Scientist: The target is gamma carboxymuconolactone decarboxylase from a Rhodospirillaceae bacterium. The site is mostly helical with adjoining loops, and the binder has 74 residues.

Target sequence: MVYLDKNEQFKKGLAVRTAVLDSDRVNKGIADADNDPFMAAFQQAATEWGWGMVWARPGLDRKIKSMLSVCLLAALDKPIELEHHIDGALRNGCTPEEIREVLLHVSVYAGMPAGLSAARVAKKYFDENKNHMVATPKER

Starting binder: MSPGFQAREAKTKILLPIRIRAAMIILESDDEGEVAEAKRIKAEVNEELAELNVEDALELKRQGIPVSDADLRR

The predicted pose of the binder on its target:
């Protein structure tokens, strides 16, 4: 059974979402929601409204929007979504150093426990995703 | 999904671990030679990722989705 309405606004939102986040994880999440009528409503809303309307606005670049999302998810203590958006922020031009600066800012304005919890999420993600051999990245 | 987009995702998945490793070396290592090499790698990988991000922004624009001017710059 397919529970998502893949109308034009959904397709627009999905294009933006897969440009910002890990497209394989996004596609798996969409496929899972297609088989889950309760969660499909939330994925429909997130994809159309969050991604298709707000992320699709041109007034801020994706790097800045990613920093805002990381900041808010850290302050709200949402570690699953925080990890996904740290990965997305790196894809969209943020560096691990910049993520550290954002989380230091959270520590001051949302409290040191919130900032430390978010820093541990970020550090764990970095440690888990740095074990590839260093290679020359330039290609022809 | 566009084949160009899939190719860019594949390159991004190769480049992100390299950038993360370089950044962590810069932040944690006291070996000046290791840090200097990591900074060189970081600069090269940052440039390549910026090019991929511009290509993704151009694809969104082609699909009729507005993008910021900053997304079209490296």
């Amino acid at each position: 059974m397919v529970y998502l309405d893949k109308n034009e606004q959904f397709k627009k939102g999905l294009a933006v979402r897969t440009a910002v986040l890990d497209s394989d994880r996004v596609n798996k999440g969409i496929a899972d929601a297609d088989n889950d009528p309760f969660m499909a409503a939330f994925q429909q809303a997130a994809t159309e409204w969050g991604w298709g309307m707000v992320w699709a606005r041109p007034g801020l670049d994706r790097k800045i929007k990613s920093m805002l999302s990381v900041c808010l998810l850290a302050a709200l203590d949402k570690p699953i979504e925080l990890e996904h958006h740290i990965d997305g922020a790196l894809r969209n031009g943020c560096t691990p150093e910049e993520i550290r600066e954002v989380l230091l800012h959270v520590s001051v304005y949302a409290g040191m426990p919130a900032g430390l919890s978010a820093a541990r999420v970020a550090k764990k993600y970095f440690d888990e995703n740095k074990n590839h051999m260093v290679a020359t990245p330039k290609e022809r | 999904m566009s084949p160009g987009f899939q190719a860019r995702e594949a390159k991004t998945k190769i480049l992100l671990p390299i950038r993360i490793r370089a950044a962590m070396i810069i932040l944690e290592s006291d070996d000046e030679g290791e840090v200097a090499e990591a900074k060189r790698i970081k600069a090269e990988v940052n440039e390549e990722l910026a090019e991929l991000n511009v290509e993704d922004a151009l694809e969104l624009k082609r699909q009729g989705i507005p993008v910021s001017d900053a997304d079209l710059r490296r």

Colleague: All the structures and binding effects we discuss are predicted by computer, not measured at the bench.

Scientist: Binder Ile20 sits in the first helix, against target Leu90, Tyr125, Phe126, Asn129 and Lys130. Would I20F make the binder better?

Colleague: Probably not; it looks far worse. The mutant has no reliable modelled placement on the target. A rigid aromatic ring may not fit where the smaller isoleucine does.

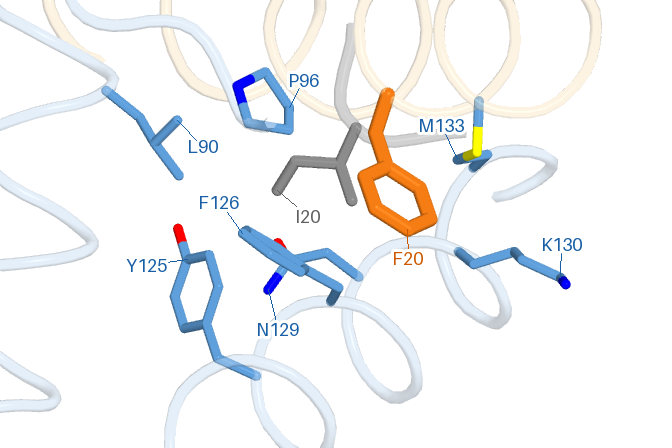
I20F near target Leu90, Tyr125 and Phe126, with the old side chain gray, the new one orange and target residues blue. Only one of the repeated predictions is pictured each time, with dashes for its possible hydrogen bonds; the discussion ignores those that don't recur across predictions.

Scientist: In the second helix, binder Lys42 forms a salt bridge with target Glu97. What does K42R do to complex formation?

Colleague: It is predicted to favour it. Arginine keeps the bridge, and its broad guanidinium group may meet the carboxylate better. This becomes the working design.

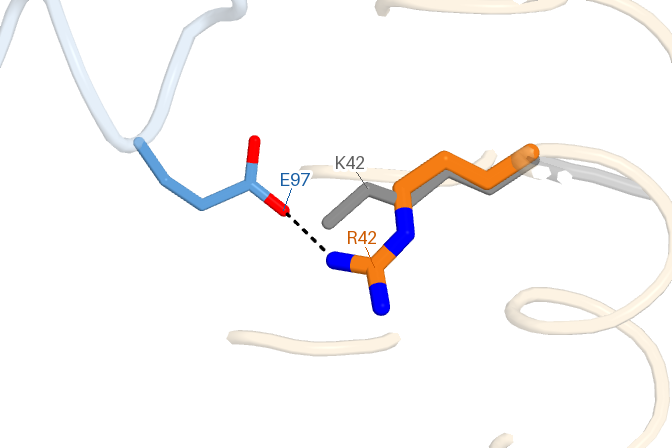
K42R beside target Glu97.

Scientist: Binder Ile26 grazes target Glu97, while binder Leu60, in the second helix, rests on target Ala15, Val16 and Ala19. How does I26L/L60F look?

Colleague: Unremarkable, with predicted binding about unchanged. Leu26 remains peripheral. Phe60 keeps the nonpolar patch and reaches target Arg62, but binder Asn53 loses its hydrogen bond there, so gains and losses may cancel. Neither mutation is kept.

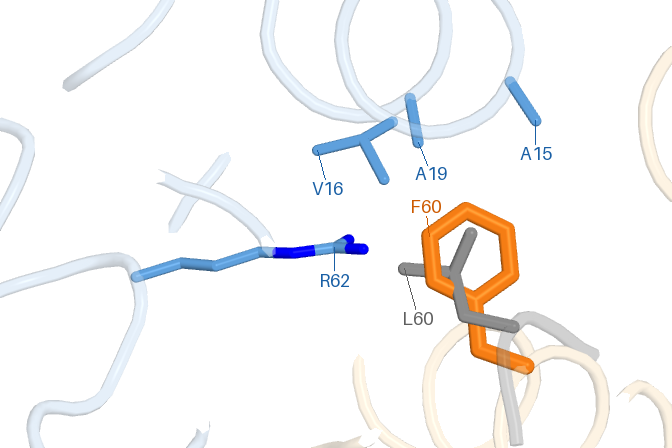
L60F with target Ala15, Val16, Ala19 and Arg62.

Scientist: Binder Gln63 brushes target Ala15, and binder Ser68, in the tail loop, lies against target Pro58 and Asp61. Rate Q63L/S68N: helps, hurts, or neutral?

Colleague: Helps, by prediction, and both join the working design. Leu63 still makes little contact, while Asn68 hydrogen-bonds to the backbone of target Pro58 and Gly59. An amide plausibly suits that exposed loop, though the mutations aren't separated.

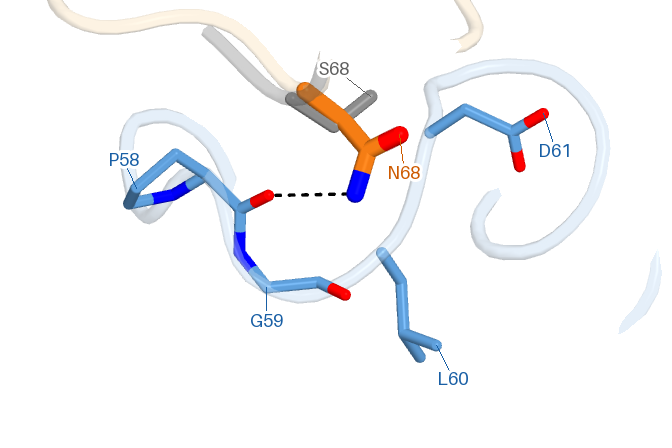
S68N along target Pro58, Gly59, Leu60 and Asp61.

Scientist: Binder Leu49, in the second helix, leans on target Arg91. Estimate whether L49E improves, impairs, or maintains binding.

Colleague: It likely impairs it severely. Glu49 finds no lasting contact despite the complementary charge, and binder Leu16 also loses target Arg91. That arginine's hydrocarbon stem seems to need nonpolar cover.

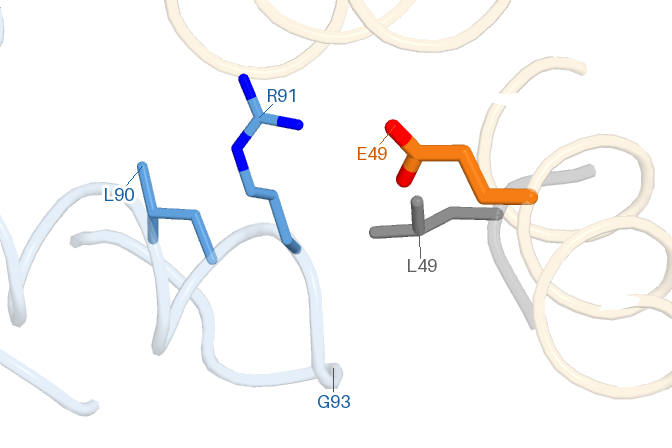
L49E near target Leu90, Arg91 and Gly93.

Scientist: Binder Arg21, in the first helix, touches target Lys130 and hydrogen-bonds to target Asn131. Would R21L be an improvement?

Colleague: Probably not; it looks much worse. Leucine still touches Lys130 but cannot make the hydrogen bond, and binder Asn68 loses several distant loop contacts. This edge may need a long side chain with a polar tip.

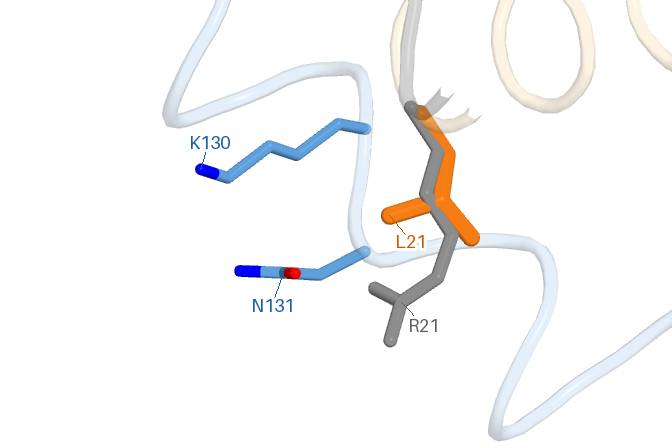
R21L beside target Lys130 and Asn131.

Scientist: Binder Leu16, in the first helix, covers target Leu90 and Arg91. In the tail, binder Ile65 meets target Lys12 and Val16, and binder Val67 skims target Pro58. Predict the outcome of L16I/I65L/V67Q.

Colleague: Complex formation is predicted to be disfavoured. Ile16 keeps both partners, but Leu65 only grazes Lys12 and Gln67 makes no consistent contact. Looser tail packing could be responsible, though no mutation is isolated.

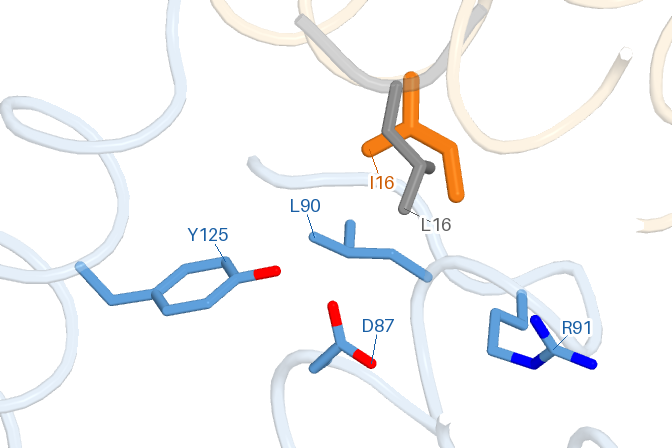
L16I among target Asp87, Leu90, Arg91 and Tyr125.

Scientist: Binder Met1 touches target Thr18 and Ser23, and binder Leu16 again has target Leu90 and Arg91. How does M1L/L16Y look?

Colleague: Poor; predicted binding deteriorates. Leu1 shifts to target Ala15 and Thr18. Tyr16 adds a hydrogen bond to target Arg91's backbone, but binder Thr12 loses that residue. The ring may disturb nearby packing, or Leu1 may be the cause.

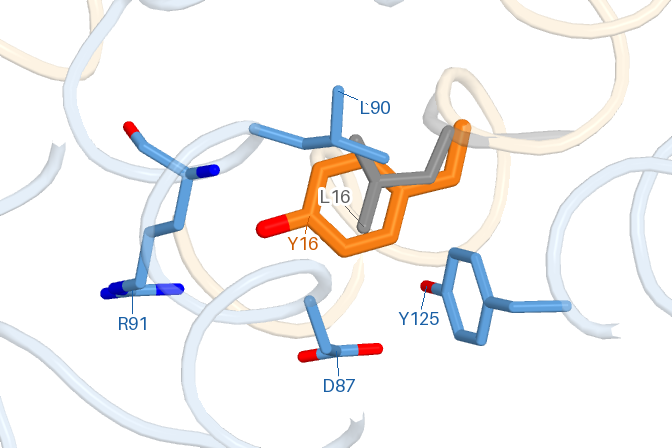
L16Y among target Asp87, Leu90, Arg91 and Tyr125.

Scientist: Binder Ala10 has no regular target partner, and binder Ala70, in the tail, touches target Asp61. Does A10K/A70M help, hurt, or do neither?

Colleague: It is predicted to be neutral, so both alanines stay. Lys10 engages nothing and Met70 touches the same aspartate. The added length apparently finds no useful surface.

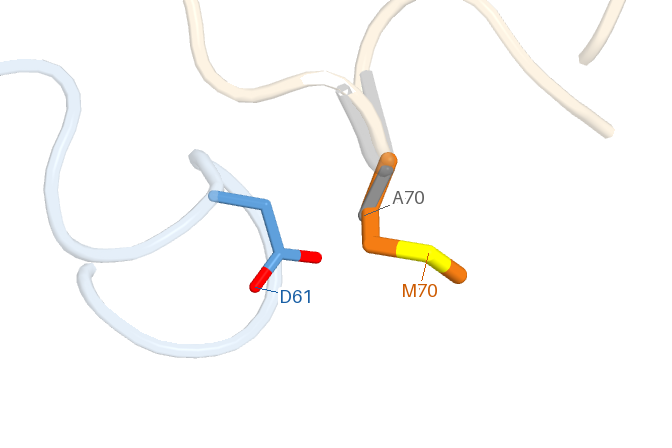
A70M beside target Asp61.

Scientist: In the tail, binder Pro66 sits against target Pro58. What is your estimate for P66Y?

Colleague: It likely impairs binding. Tyrosine keeps that contact, but binder Asn68 and Asp71 lose packing against target Asp61. Proline's rigidity may help position the tail.

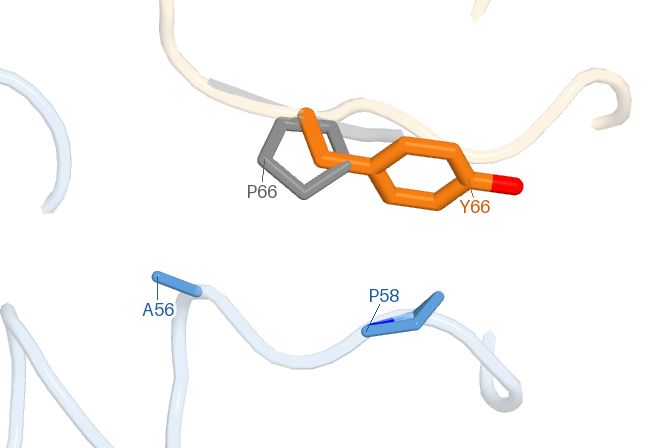
P66Y near target Ala56 and Pro58.

Scientist: Binder Asn53, in the second helix, touches target Asn92 and makes backbone-mediated hydrogen bonds with target Arg62 and Arg91. Binder Leu16 covers target Leu90 and Arg91. Would L16Q/N53E make the binder better?

Colleague: Probably not; it looks far worse. Gln16 retains only Leu90, and Glu53 swaps the bond to Arg91's backbone for one to target Gly93. Either change could weaken the hold around Arg91.

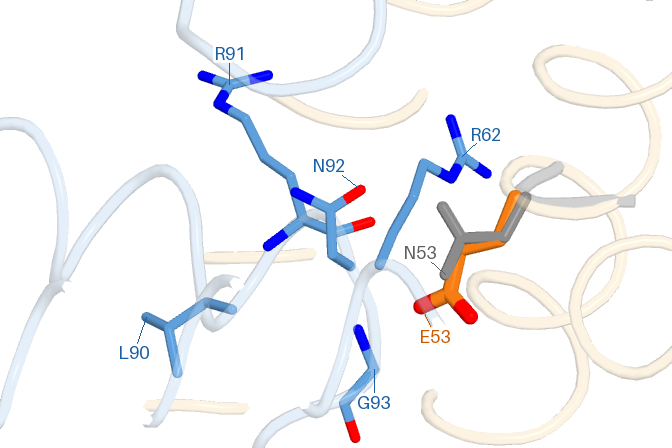
N53E with target Arg62, Arg91, Asn92 and Gly93.

Scientist: Binder Asp56, in the second helix, lightly touches target Ala19 and Arg62. Predict the outcome of D56N.

Colleague: Complex formation is predicted to be favoured, and the working design takes Asn56. It only brushes Arg62, so contacts don't explain the gain. Perhaps a neutral amide is easier to partly bury than a carboxylate.

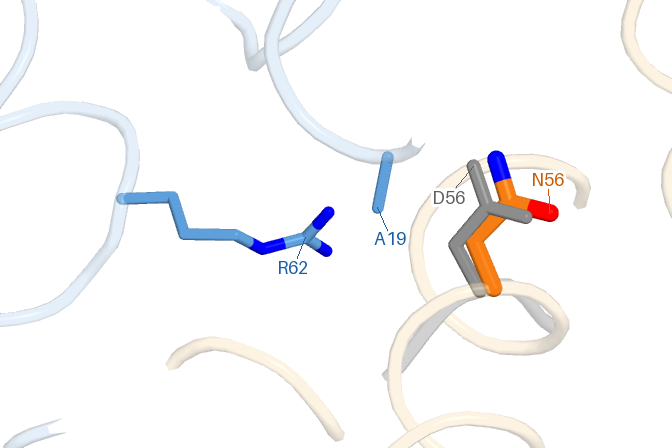
D56N near target Ala19 and Arg62.

Scientist: Back to binder Leu60, on target Ala15, Val16 and Ala19. How does L60Y look?

Colleague: Very poor; predicted binding deteriorates sharply. Tyrosine holds only Ala19. Since phenylalanine was tolerated alongside I26L, the likely trouble is the hydroxyl on this nonpolar patch.

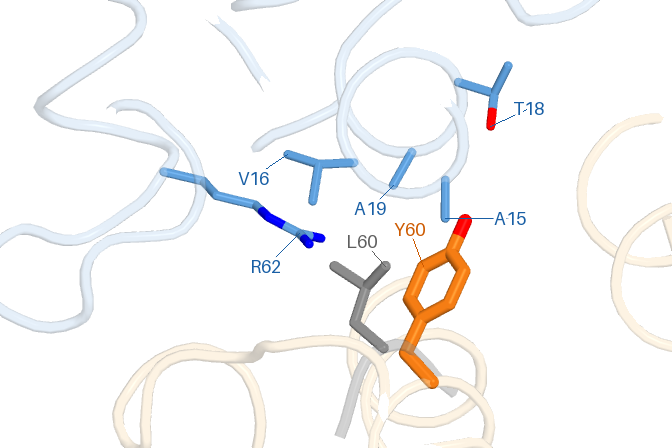
L60Y near target Ala15, Val16, Thr18, Ala19 and Arg62.

Scientist: Along the first helix, binder Phe5 touches target Thr18, Ala19 and Ser23. Binder Arg19 hydrogen-bonds to the backbone of target Leu90, Gly93 and Cys94, and binder Met24 lies against target Lys123, Phe126 and Lys130. How do you rate F5E/R19D/M24F?

Colleague: It is predicted to help, and all three enter the working design. Glu5 and Asp19 keep only glancing contacts, Phe24 retains methionine's partners, and binder Glu9 gains hydrogen bonds to target Ser23. The ring may suit Phe126 and the lysine stems, but no mutation can be credited alone.

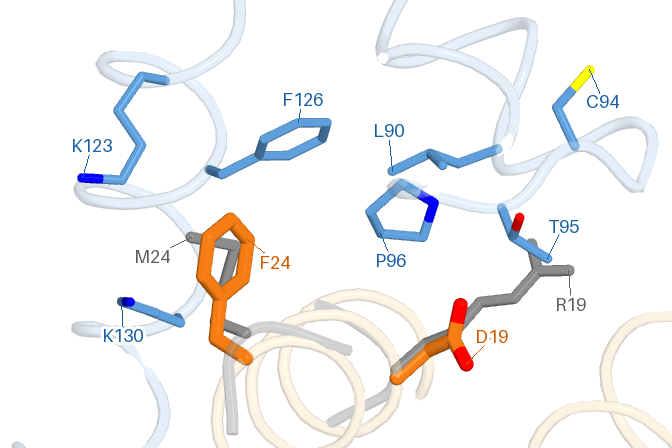
M24F and R19D with target Leu90, Cys94, Pro96, Lys123, Phe126 and Lys130.

Scientist: Binder Gly4, in the first helix, and binder Ala36 and Arg62, in the second, have no persistent target contacts. Estimate the effect of G4P/A36E/R62E.

Colleague: It likely maintains binding. The replacements also stay clear of the target, which probably explains the tolerance. They aren't carried forward.

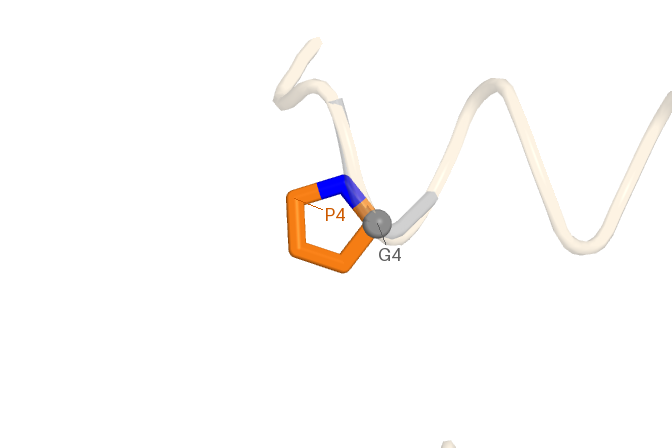
G4P, with no target residue close enough to draw.

Scientist: Binder Leu27, in the first helix, just reaches target Arg100. Would L27V make the binder better?

Colleague: Probably not; it looks unchanged. The shorter valine loses a contact that presumably contributed little. Leucine stays.

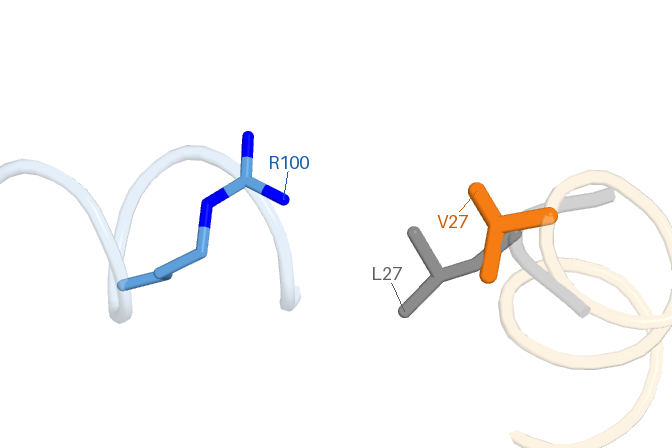
L27V near target Arg100.

Scientist: Binder Met1 grazes target Ser23, Asp24 and Asn27. Binder Phe24 meets target Lys123, Phe126 and Lys130, and binder Ile65 meets target Lys12, Val16 and Ala56. Predict the outcome of M1Q/F24Q/I65Y.

Colleague: Complex formation is predicted to be strongly disfavoured, with no dependable binding arrangement. Lost nonpolar packing at 24 or crowding at 65 is plausible, but the mutations can't be disentangled.

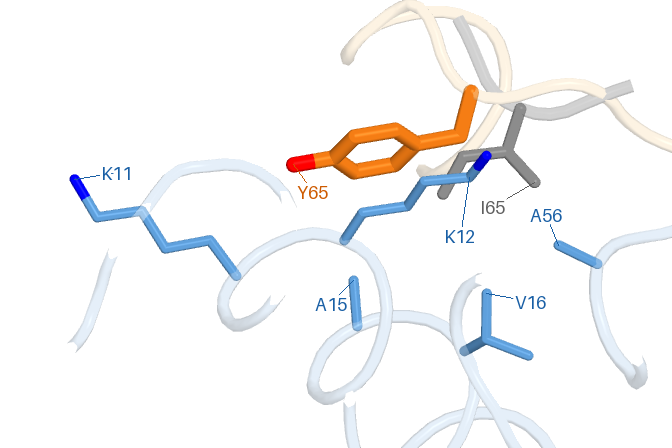
I65Y near target Lys11, Lys12, Ala15, Val16 and Ala56.

Scientist: Which design is best overall?

Colleague: The one carrying F5E/R19D/M24F/K42R/D56N/Q63L/S68N. It is predicted to bind far better than the start, with a confidently modelled interface.

Final binder: MSPGEQAREAKTKILLPIDIRAAFIILESDDEGEVAEAKRIRAEVNEELAELNVENALELKRLGIPVNDADLRR

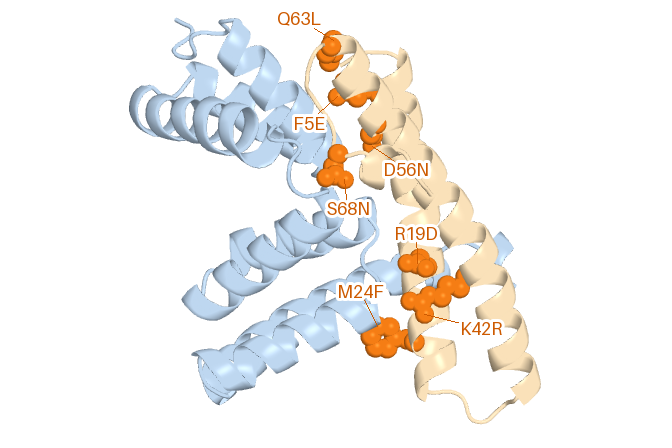
The final complex, with the target pale blue, the binder pale orange and side chains that differ from the start as orange spheres.

Scientist: So what does this target want from a binder?

Colleague: The predictions favour well-fitted nonpolar side chains: binder Ile20 against target Leu90 and Phe126, binder Leu49 by target Arg91, and binder Leu60 on target Ala15, Val16 and Ala19. Binder Leu16, Phe24 and Ile65 extend that packing, though their evidence comes from combined mutations.

Around these, they favour binder Arg42 pairing with target Glu97, a long polar Arg21 by target Lys130, a neutral amide at binder 56, and binder Pro66 and probably Asn68 along the target's Pro58 loop. Binder Glu9, Lys13 and Asp71 supply modelled salt bridges but were never varied, and binder Asn53 hydrogen-bonds to target Arg62 and Arg91.

In the binder, they argue against phenylalanine at 20, glutamate at 49, leucine at 21, and tyrosine at 60 or 66. A new hydrogen bond or a nearby opposite charge is not enough to expect a gain if the surrounding packing suffers.